Researcher: The target is a bacterial Archease domain-containing protein: MEQSAPSWFRELDHTADTGIEVWAESLPELFERAAWGLFAILTDPDTVTPREAVSFELEAPDVQALLVRWLSELNYYHITKRWVFSRFEVQQLSERHLVAQAWGEPIDPARHTIYTEVKAITYHGLKLERRDGQWYARIIFDL

The starting antibody Fv, numbered sequentially along its heavy (H:) and light (L:) chains, is: VH: QVQLQESGPGLVKPSETLSLTCTVSGFDRWFDYFHWVRQAPGKGLEWLGVISGGGKTSYNTPFTSRLTISVDTSKNQFSLKLSSVTAADTAVYYCARNDDLAMAHWGQGTLVTVSS VL: EIVLTQSPDFQSVTPKEKVTITCRASQSAGKMLHWYQQKPDQSPKLLIKHVSTLQSGIPSRFSGSGSGTDFTLTINSLEAEDAATYYCQQNYKTPYTFGQGTKLEIK

Predicted starting complex, target first:
């Protein structure tokens, strides 16, 4: 966790749970940073050129489910379209709706290393809450 | 129950700045979006712009050089300033607030006439 | 910019008849398409959000359908109180836009 890790991101303990923690000043930014964290698990985001945008319009019953849906749709796109993303913009967010874009490119084996694959974004141990004036999320992945 | 109320002068001279305030019942910085929409007499609805509870704005293209929308969370108000007005800016001005990303709550509207 | 074109511009209708208003977008609006009713000298009133979600207090004779570029508002048995101007509106991409409106009158 040296010079390459952002201060607002932490990987969870590799012996207990696989997942991420993220912090942000706003909830839209937290969704953006959670997405970045997912792709930091999958690959090295510094190798991903934000060349093209892919648009997402998502619905879920509540904001926790919406966060899981957001990450799940990004992971689904990664798996099915063979893309990686490095920049995320949440344009509109309510408790039940998200309009967002993700910027990236198709996987190029010469430039991108895929460290692992995520089978699912889980609700187990999911946290999304305010802490000390910031938003905080903890998301557990099923590998 | 009234959640939004527009206020401001009903008459503005050409070339001056139109200023309106919308008073709202509280702010939710994370999910609130507030709009200004206008309607010229006998015409349709025209979206002017939006501001989030956190202060991020977006304006309709024709207004980017003349329009400023701002928020004052301590007063539960957001405002519109439209500079260099002409007779074409005569309209009923509405403020509106999102619920689940759709404009579910509207003020009663205020007529602003641009005339010498 | 996503231009919304409604059809028809005006319609005179008989009570109890089915009314269909269409809204065509110049490019995809996804499901971020909403319908408003405006009676003379009143503020617009949200009827339907996200294509098909009926707002609380709106009669069940109103419904919406569509996706992408083609959207429809249906009034399944027109009542006299439904005489108004109807607007579609998208907030999929800025600038947000309204359709030009459809005025319904009762015969």
């Amino acid at each position: 966790m040296e010079q390459s890790a952002p201060s607002w991101f932490r990987e969870l303990d590799h012996t207990a749970d696989t997942g991420i923690e993220v912090w942000a000043e706003s909830l839209p930014e937290l969704f953006e940073r959670a997405a970045w964290g997912l792709f930091a698990i999958l690959t090295d985001p510094d190798t991903v050129t934000p060349r093209e945008a892919v648009s997402f319009e998502l619905e879920a019953p509540d904001v926790q489910a919406l966060l899981v849906r957001w990450l799940s749709e990004l992971n689904y796109y990664h798996i099915t379209k063979r893309w990686v993303f490095s920049r995320f913009e949440v344009q509109q967010l309510s408790e039940r709706h998200l309009v967002a874009q993700a910027w990236g490119e198709p996987i190029d084996p010469a430039r991108h290393t895929i460290y692992t694959e995520v089978k699912a974004i889980t609700y187990h141990g999911l946290k999304l809450e305010r802490r000390d004036g910031q938003w905080y999320a903890r998301i557990i992945f099923d590998l | 129950q009234v959640q939004l109320q527009e206020s401001g002068p009903g008459l503005v001279k050409p070339s001056e700045t139109l200023s309106l305030t919308c008073t709202v019942s509280g702010f939710d910085r994370w999910f609130d979006y507030f709009h200004w929409v206008r309607q010229a007499p006998g015409k349709g609805l025209e979206w002017l712009g939006v501001i989030s509870g956190g202060g991020k704005t977006s304006y309709n293209t024709p207004f980017t050089s003349r329009l400023t929308i701002s928020v004052d969370t301590s007063k539960n108000q957001f405002s519109l300033k439209l500079s260099s007005v002409t007779a074409a800016d005569t309209a009923v001005y509405y403020c509106a607030r999102n619920d689940d990303l759709a404009m579910a709550h509207w003020g009663q509207g205020t007529l602003v006439t641009v005339s010498s | 910019e996503i231009v919304l074109t409604q059809s028809p511009d005006f319609q005179s209708v008989t009570p109890k008849e089915k009314v269909t208003i269409t809204c065509r977008a110049s490019q995809s609006a996804g499901k971020m398409l909403h319908w408003y009713q405006q009676k003379p000298d009143q503020s617009p009133k949200l009827l339907i959000k996200h294509v098909s979600t009926l707002q609380s207090g709106i009669p069940s004779r109103f419904s919406g359908s569509g996706s992408g570029t083609d959207f429809t508002l249906t009034i399944n048995s027109l009542e006299a109180e439904d005489a108004a101007t109807y607007y579609c509106q998208q907030n999929y991409k800025t600038p947000y836009t309204f359709g030009q409106g459809t005025k319904l009158e009762i015969k």

Modeller: All structures and binding outcomes here are predicted rather than measured.

Researcher: What does D to L at position H:100 do?

Modeller: Computed binding goes down sharply. This CDR-H3 aspartate hydrogen-bonds to the target's S94 and H97 and forms a salt bridge with its R96. Leucine's side chain can do neither, which probably explains why the mutant has no reliable pose.

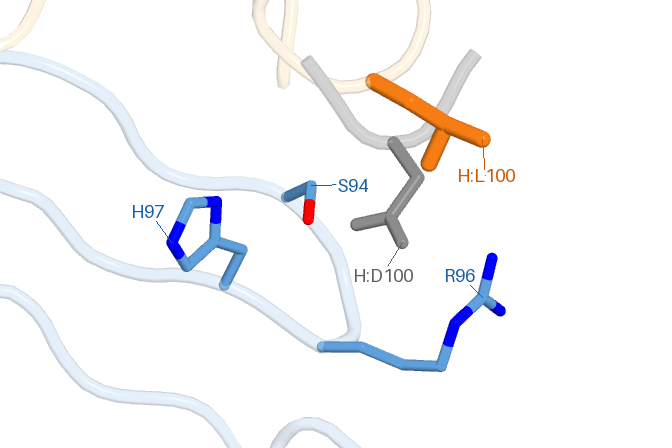
D (gray) to L (orange) at position H:100, with target S94, R96 and H97 in blue. In every panel, a dashed line is a polar contact in that particular model; the text counts only contacts that most of the models share.

Researcher: And Y to L at position L:92?

Modeller: Predicted binding is improved, making this the best design so far. Both side chains rest against the target's E57 from CDR-L3, so the contacts don't explain the gain.

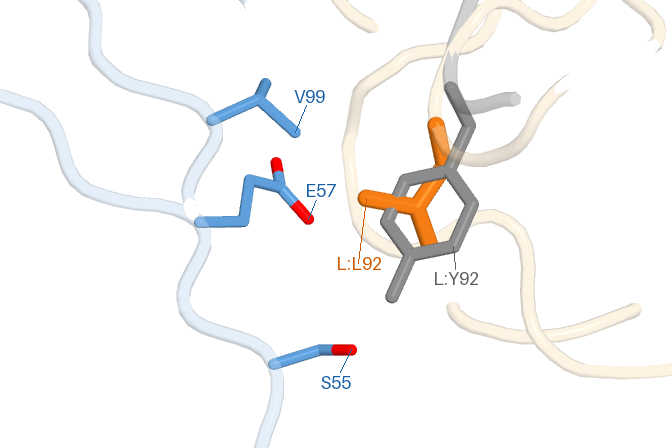
Y to L at position L:92, with target S55, E57 and V99.

Researcher: Keeping that leucine, what about Y to R at position H:33?

Modeller: It comes out far behind in the prediction. The CDR-H1 tyrosine lies against the target's Q92 and hydrogen-bonds to its L93 backbone. With arginine the complex is uncertain, perhaps because a flexible, charged chain cannot reproduce that geometry.

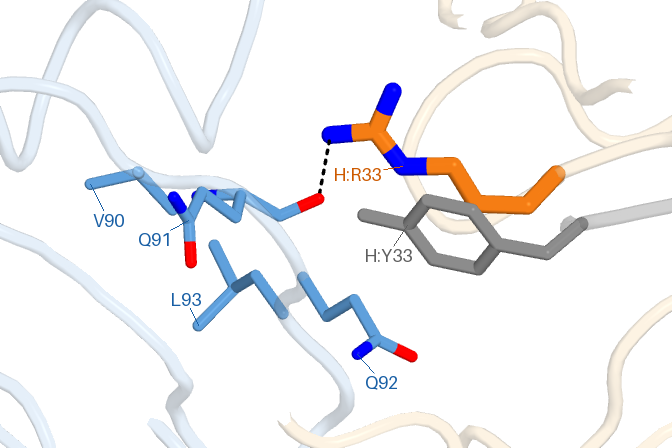
Y to R at position H:33, with target Q92 and L93.

Researcher: How does N to Q at position H:98 fare?

Modeller: It is predicted to be very damaging. The CDR-H3 asparagine only grazes the target's Q92. Glutamine gains a hydrogen bond there, but H:W30 loses its packing against target W135. The extra length may shift the binder.

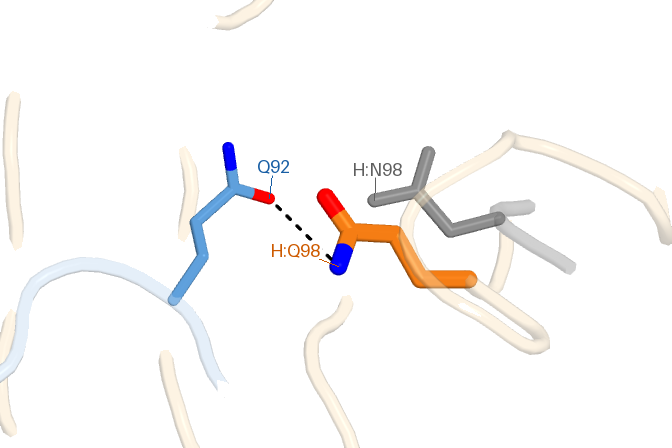
N to Q at position H:98, with target Q92.

Researcher: Suppose we combine W to R at position H:30, F to H at H:31 and G to N at L:30?

Modeller: Predicted binding is greatly reduced. In CDR-H1, the tryptophan contacts the target's S26, R130 and W135, and the phenylalanine its L27, L93, S94 and E95. The CDR-L1 glycine skims target E57. The mutant cannot be placed reliably, possibly through lost aromatic packing, though no single swap can be blamed.

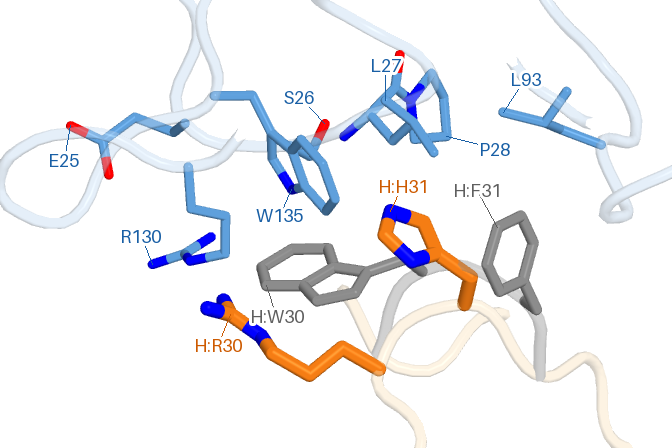
W to R at position H:30 and F to H at H:31, laid onto the earlier design's pose, with target S26, L27, L93 and W135.

Researcher: What about W to D at position H:30, N to D at H:98 and L to I at H:101?

Modeller: Computed binding is about unchanged, and the swaps are not kept. H:D30 trades tryptophan's contacts for packing and hydrogen bonds with the target's W135 and L27, bonding to the latter's backbone. H:D98 hydrogen-bonds to target Q92, while H:I101 keeps leucine's contacts with target Q92 and H97 but not S94.

Elsewhere, H:R29 gains a salt bridge to target E25, and L:H50 exchanges packing on target H97 for a hydrogen bond to E57. H:D100 loses its salt bridge to target R96 and its hydrogen bond to H97. Gains and losses may cancel.

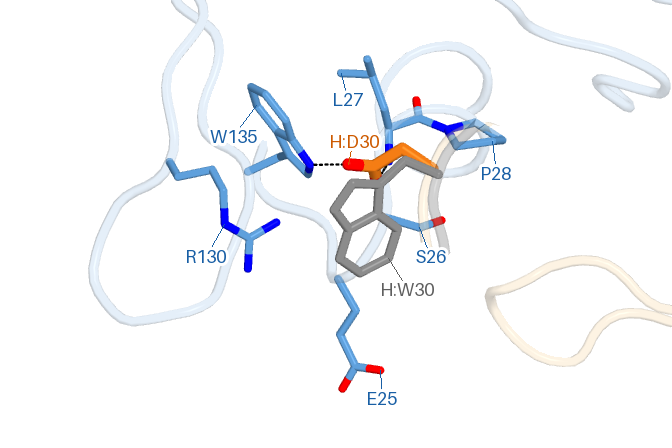
W to D at position H:30, with target S26, L27, R130 and W135.

Researcher: And Y to W at position H:33, L to N at H:101 and H to S at L:50?

Modeller: Computed binding drops steeply. The original residues together contact the target's Q92, L93, S94 and H97, and no dependable pose emerges with their replacements. Changing size and polarity around that stretch probably spoils the fit, but the effects cannot be separated.

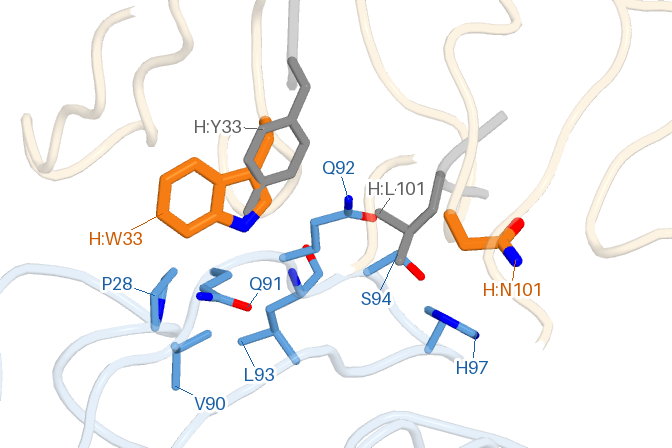
Y to W at position H:33 and L to N at H:101, with target Q92, L93, S94 and H97.

Researcher: What happens with M to Y at position L:32?

Modeller: The prediction puts it far behind. This CDR-L1 methionine lies across the target's strand residues E57 and V99. Tyrosine leaves the pose in doubt, suggesting that a rigid ring does not fit there.

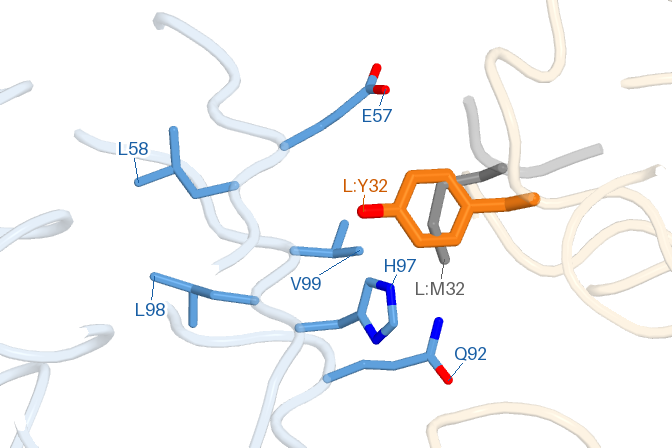
M to Y at position L:32, with target E57 and V99.

Researcher: And K to Y at position H:56?

Modeller: Predicted binding is reduced. The CDR-H2 lysine forms a salt bridge with the target's E89, which neutral tyrosine hardly reaches. Losing that charge pair is the likely cost.

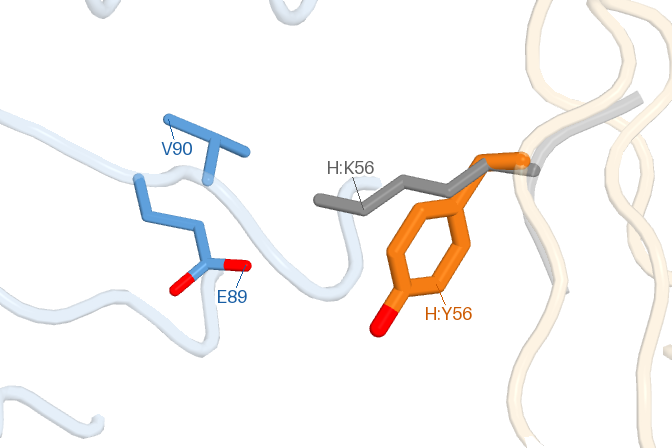
K to Y at position H:56, with target E89 and V90.

Researcher: How about N to H at position H:98, L to I at L:92 and Y to I at L:96?

Modeller: Together they are predicted to be severely damaging. Beforehand, H:N98 brushes the target's Q92, L:Y96 hydrogen-bonds to it, and L:L92 meets target E57. Afterwards there is no trustworthy pose. Crowding at H:98 or losing the tyrosine hydroxyl could contribute, but neither is isolated.

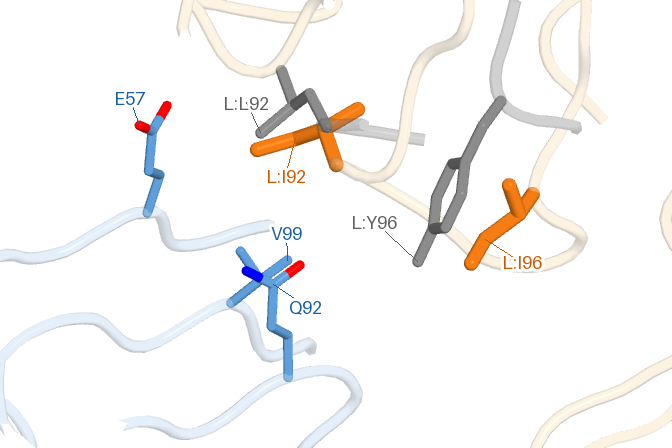
L to I at position L:92 and Y to I at L:96, with target E57, Q92 and V99.

Researcher: What of K to R at position H:56, A to V at L:29 and Y to F at L:96?

Modeller: Computed binding goes down. Arginine hydrogen-bonds to the target's V90 backbone instead of pairing with its E89. Phenylalanine loses the hydrogen bond to target Q92, and valine, like alanine, only skims target E57. Either lost interaction might be responsible.

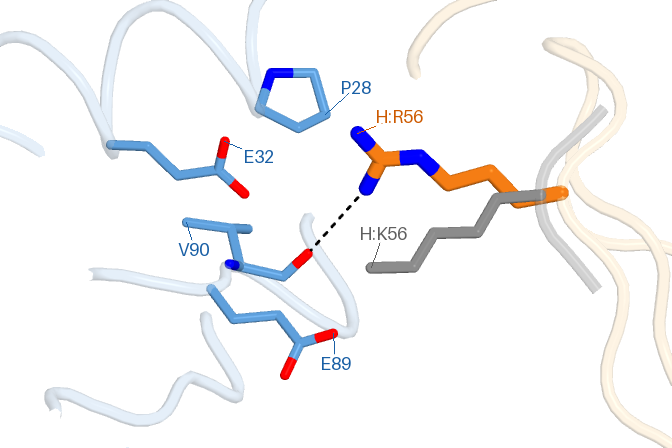
K to R at position H:56, with target E32, E89 and V90.

Researcher: What does M to L at position L:32 give?

Modeller: It is predicted to be tolerated, with no clear gain, so methionine stays. Leucine keeps the contact with target E57 but loses V99. Set beside tyrosine, this suggests the site prefers a nonaromatic hydrophobic chain.

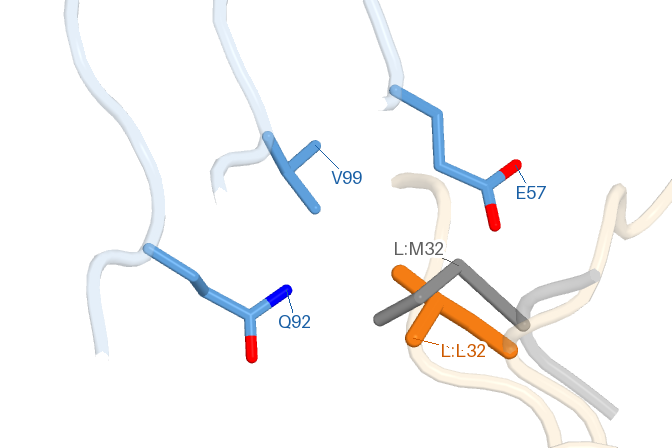
M to L at position L:32, with target E57, Q92 and V99.

Researcher: And N to Y at position L:91?

Modeller: Predicted binding falls a long way. This CDR-L3 asparagine hydrogen-bonds to the target's Q92 through both backbone and side chain. Tyrosine yields no convincing pose and is probably too large for that arrangement.

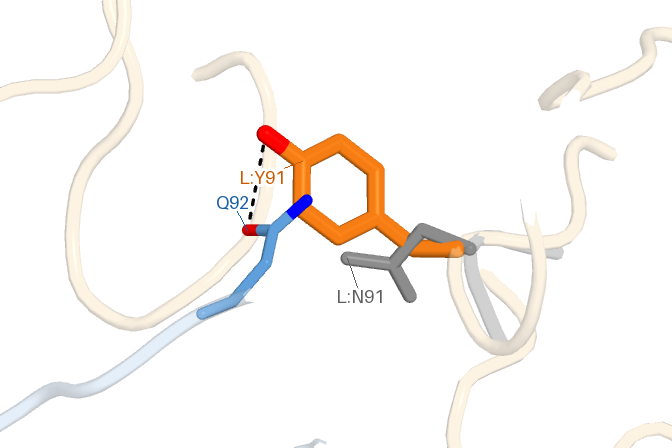
N to Y at position L:91, with target Q92.

Researcher: How does L to K at position L:92 compare?

Modeller: It comes out about level in the prediction, and leucine stays. Lysine replaces packing against the target's E57 with a salt bridge. The cost of drawing charges out of water may offset their attraction.

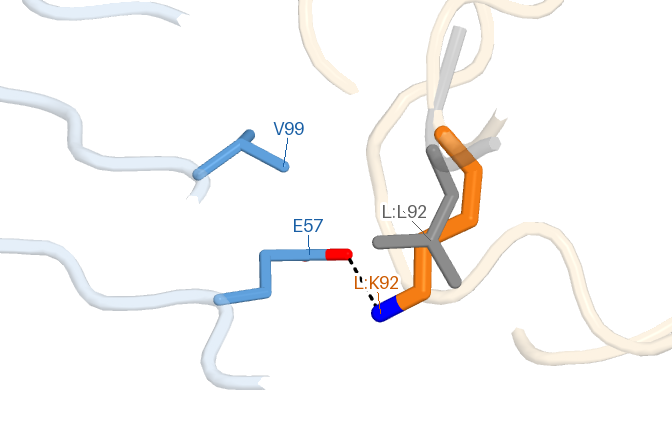
L to K at position L:92, with target E57 and V99.

Researcher: What about W to D at position H:30 alone?

Modeller: Computed binding goes up, and this becomes the best design so far. Tryptophan lay against the target's S26, R130 and W135. Aspartate packs against target L27 and W135 and hydrogen-bonds to W135 and the L27 backbone, whose NH groups plausibly suit a carboxylate. L:Y96 also gains packing against target Q92. The companion swaps in the earlier mutant apparently masked this benefit.

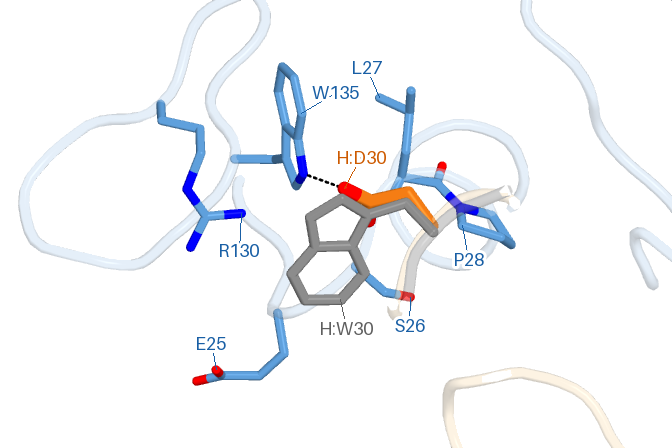
W to D at position H:30, with target S26, L27, R130 and W135.

Researcher: On that background, what about R to E at position H:29, G to V at H:54 and N to S at H:98?

Modeller: The set is predicted to be advantageous and is kept. Arginine rested on the target's S26, whereas glutamate just grazes E25 and S26. Valine brushes target S26 where glycine had no steady contact. Serine gives up the hydrogen bond that H:N98 makes to target Q92 in this background. Elsewhere, L:Y96 loses its packing on that glutamine, and L:K31 gains a salt bridge to target E59. That bridge may help, but no single swap can take the credit.

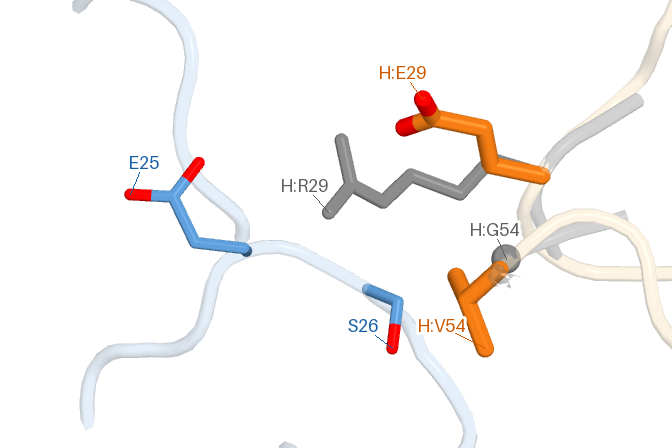
R to E at position H:29 and G to V at H:54, with target E25 and S26.

Researcher: Which design is best overall?

Modeller: That mutant, which is far ahead of the start in predicted binding. It carries H:E29, H:D30, H:V54, H:S98 and L:L92: VH: QVQLQESGPGLVKPSETLSLTCTVSGFDEDFDYFHWVRQAPGKGLEWLGVISGVGKTSYNTPFTSRLTISVDTSKNQFSLKLSSVTAADTAVYYCARSDDLAMAHWGQGTLVTVSS VL: EIVLTQSPDFQSVTPKEKVTITCRASQSAGKMLHWYQQKPDQSPKLLIKHVSTLQSGIPSRFSGSGSGTDFTLTINSLEAEDAATYYCQQNLKTPYTFGQGTKLEIK

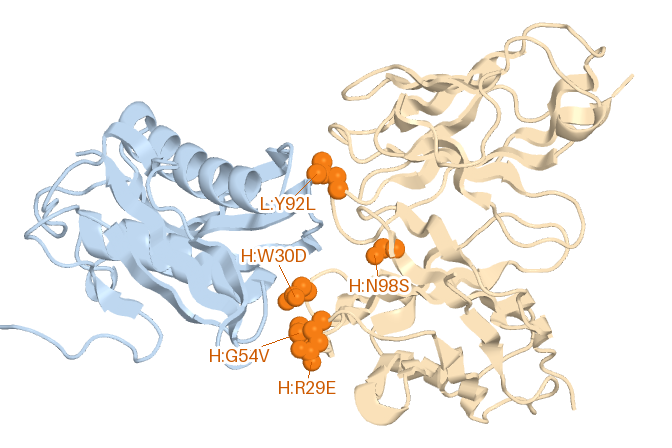
The whole final complex, with the target pale blue, the binder pale orange and side chains that differ from the start as orange spheres.

Researcher: So what does this target want from a binder?

Modeller: The predictions favor close pairing with the target's stretch from Q92 to H97. That means aspartate at H:100 for its S94, R96 and H97, tyrosine at H:33 for its L93 backbone, and asparagine at L:91 for its Q92. H:F31, H:L101 and L:H50 add packing and L:Y96 a hydrogen bond, though these four change only in combinations.

Around that core, they favor aspartate at H:30 for target L27 and W135, methionine or leucine at L:32, and leucine or lysine at L:92 beside target E57. Lysines at H:56 and L:31 meet acidic target residues, E32 and E59 respectively in the final model.

They disfavor tyrosine at L:32, L:91 or H:56, arginine at H:33, leucine at H:100 and the longer glutamine at H:98, where an added hydrogen bond comes with much weaker predicted binding.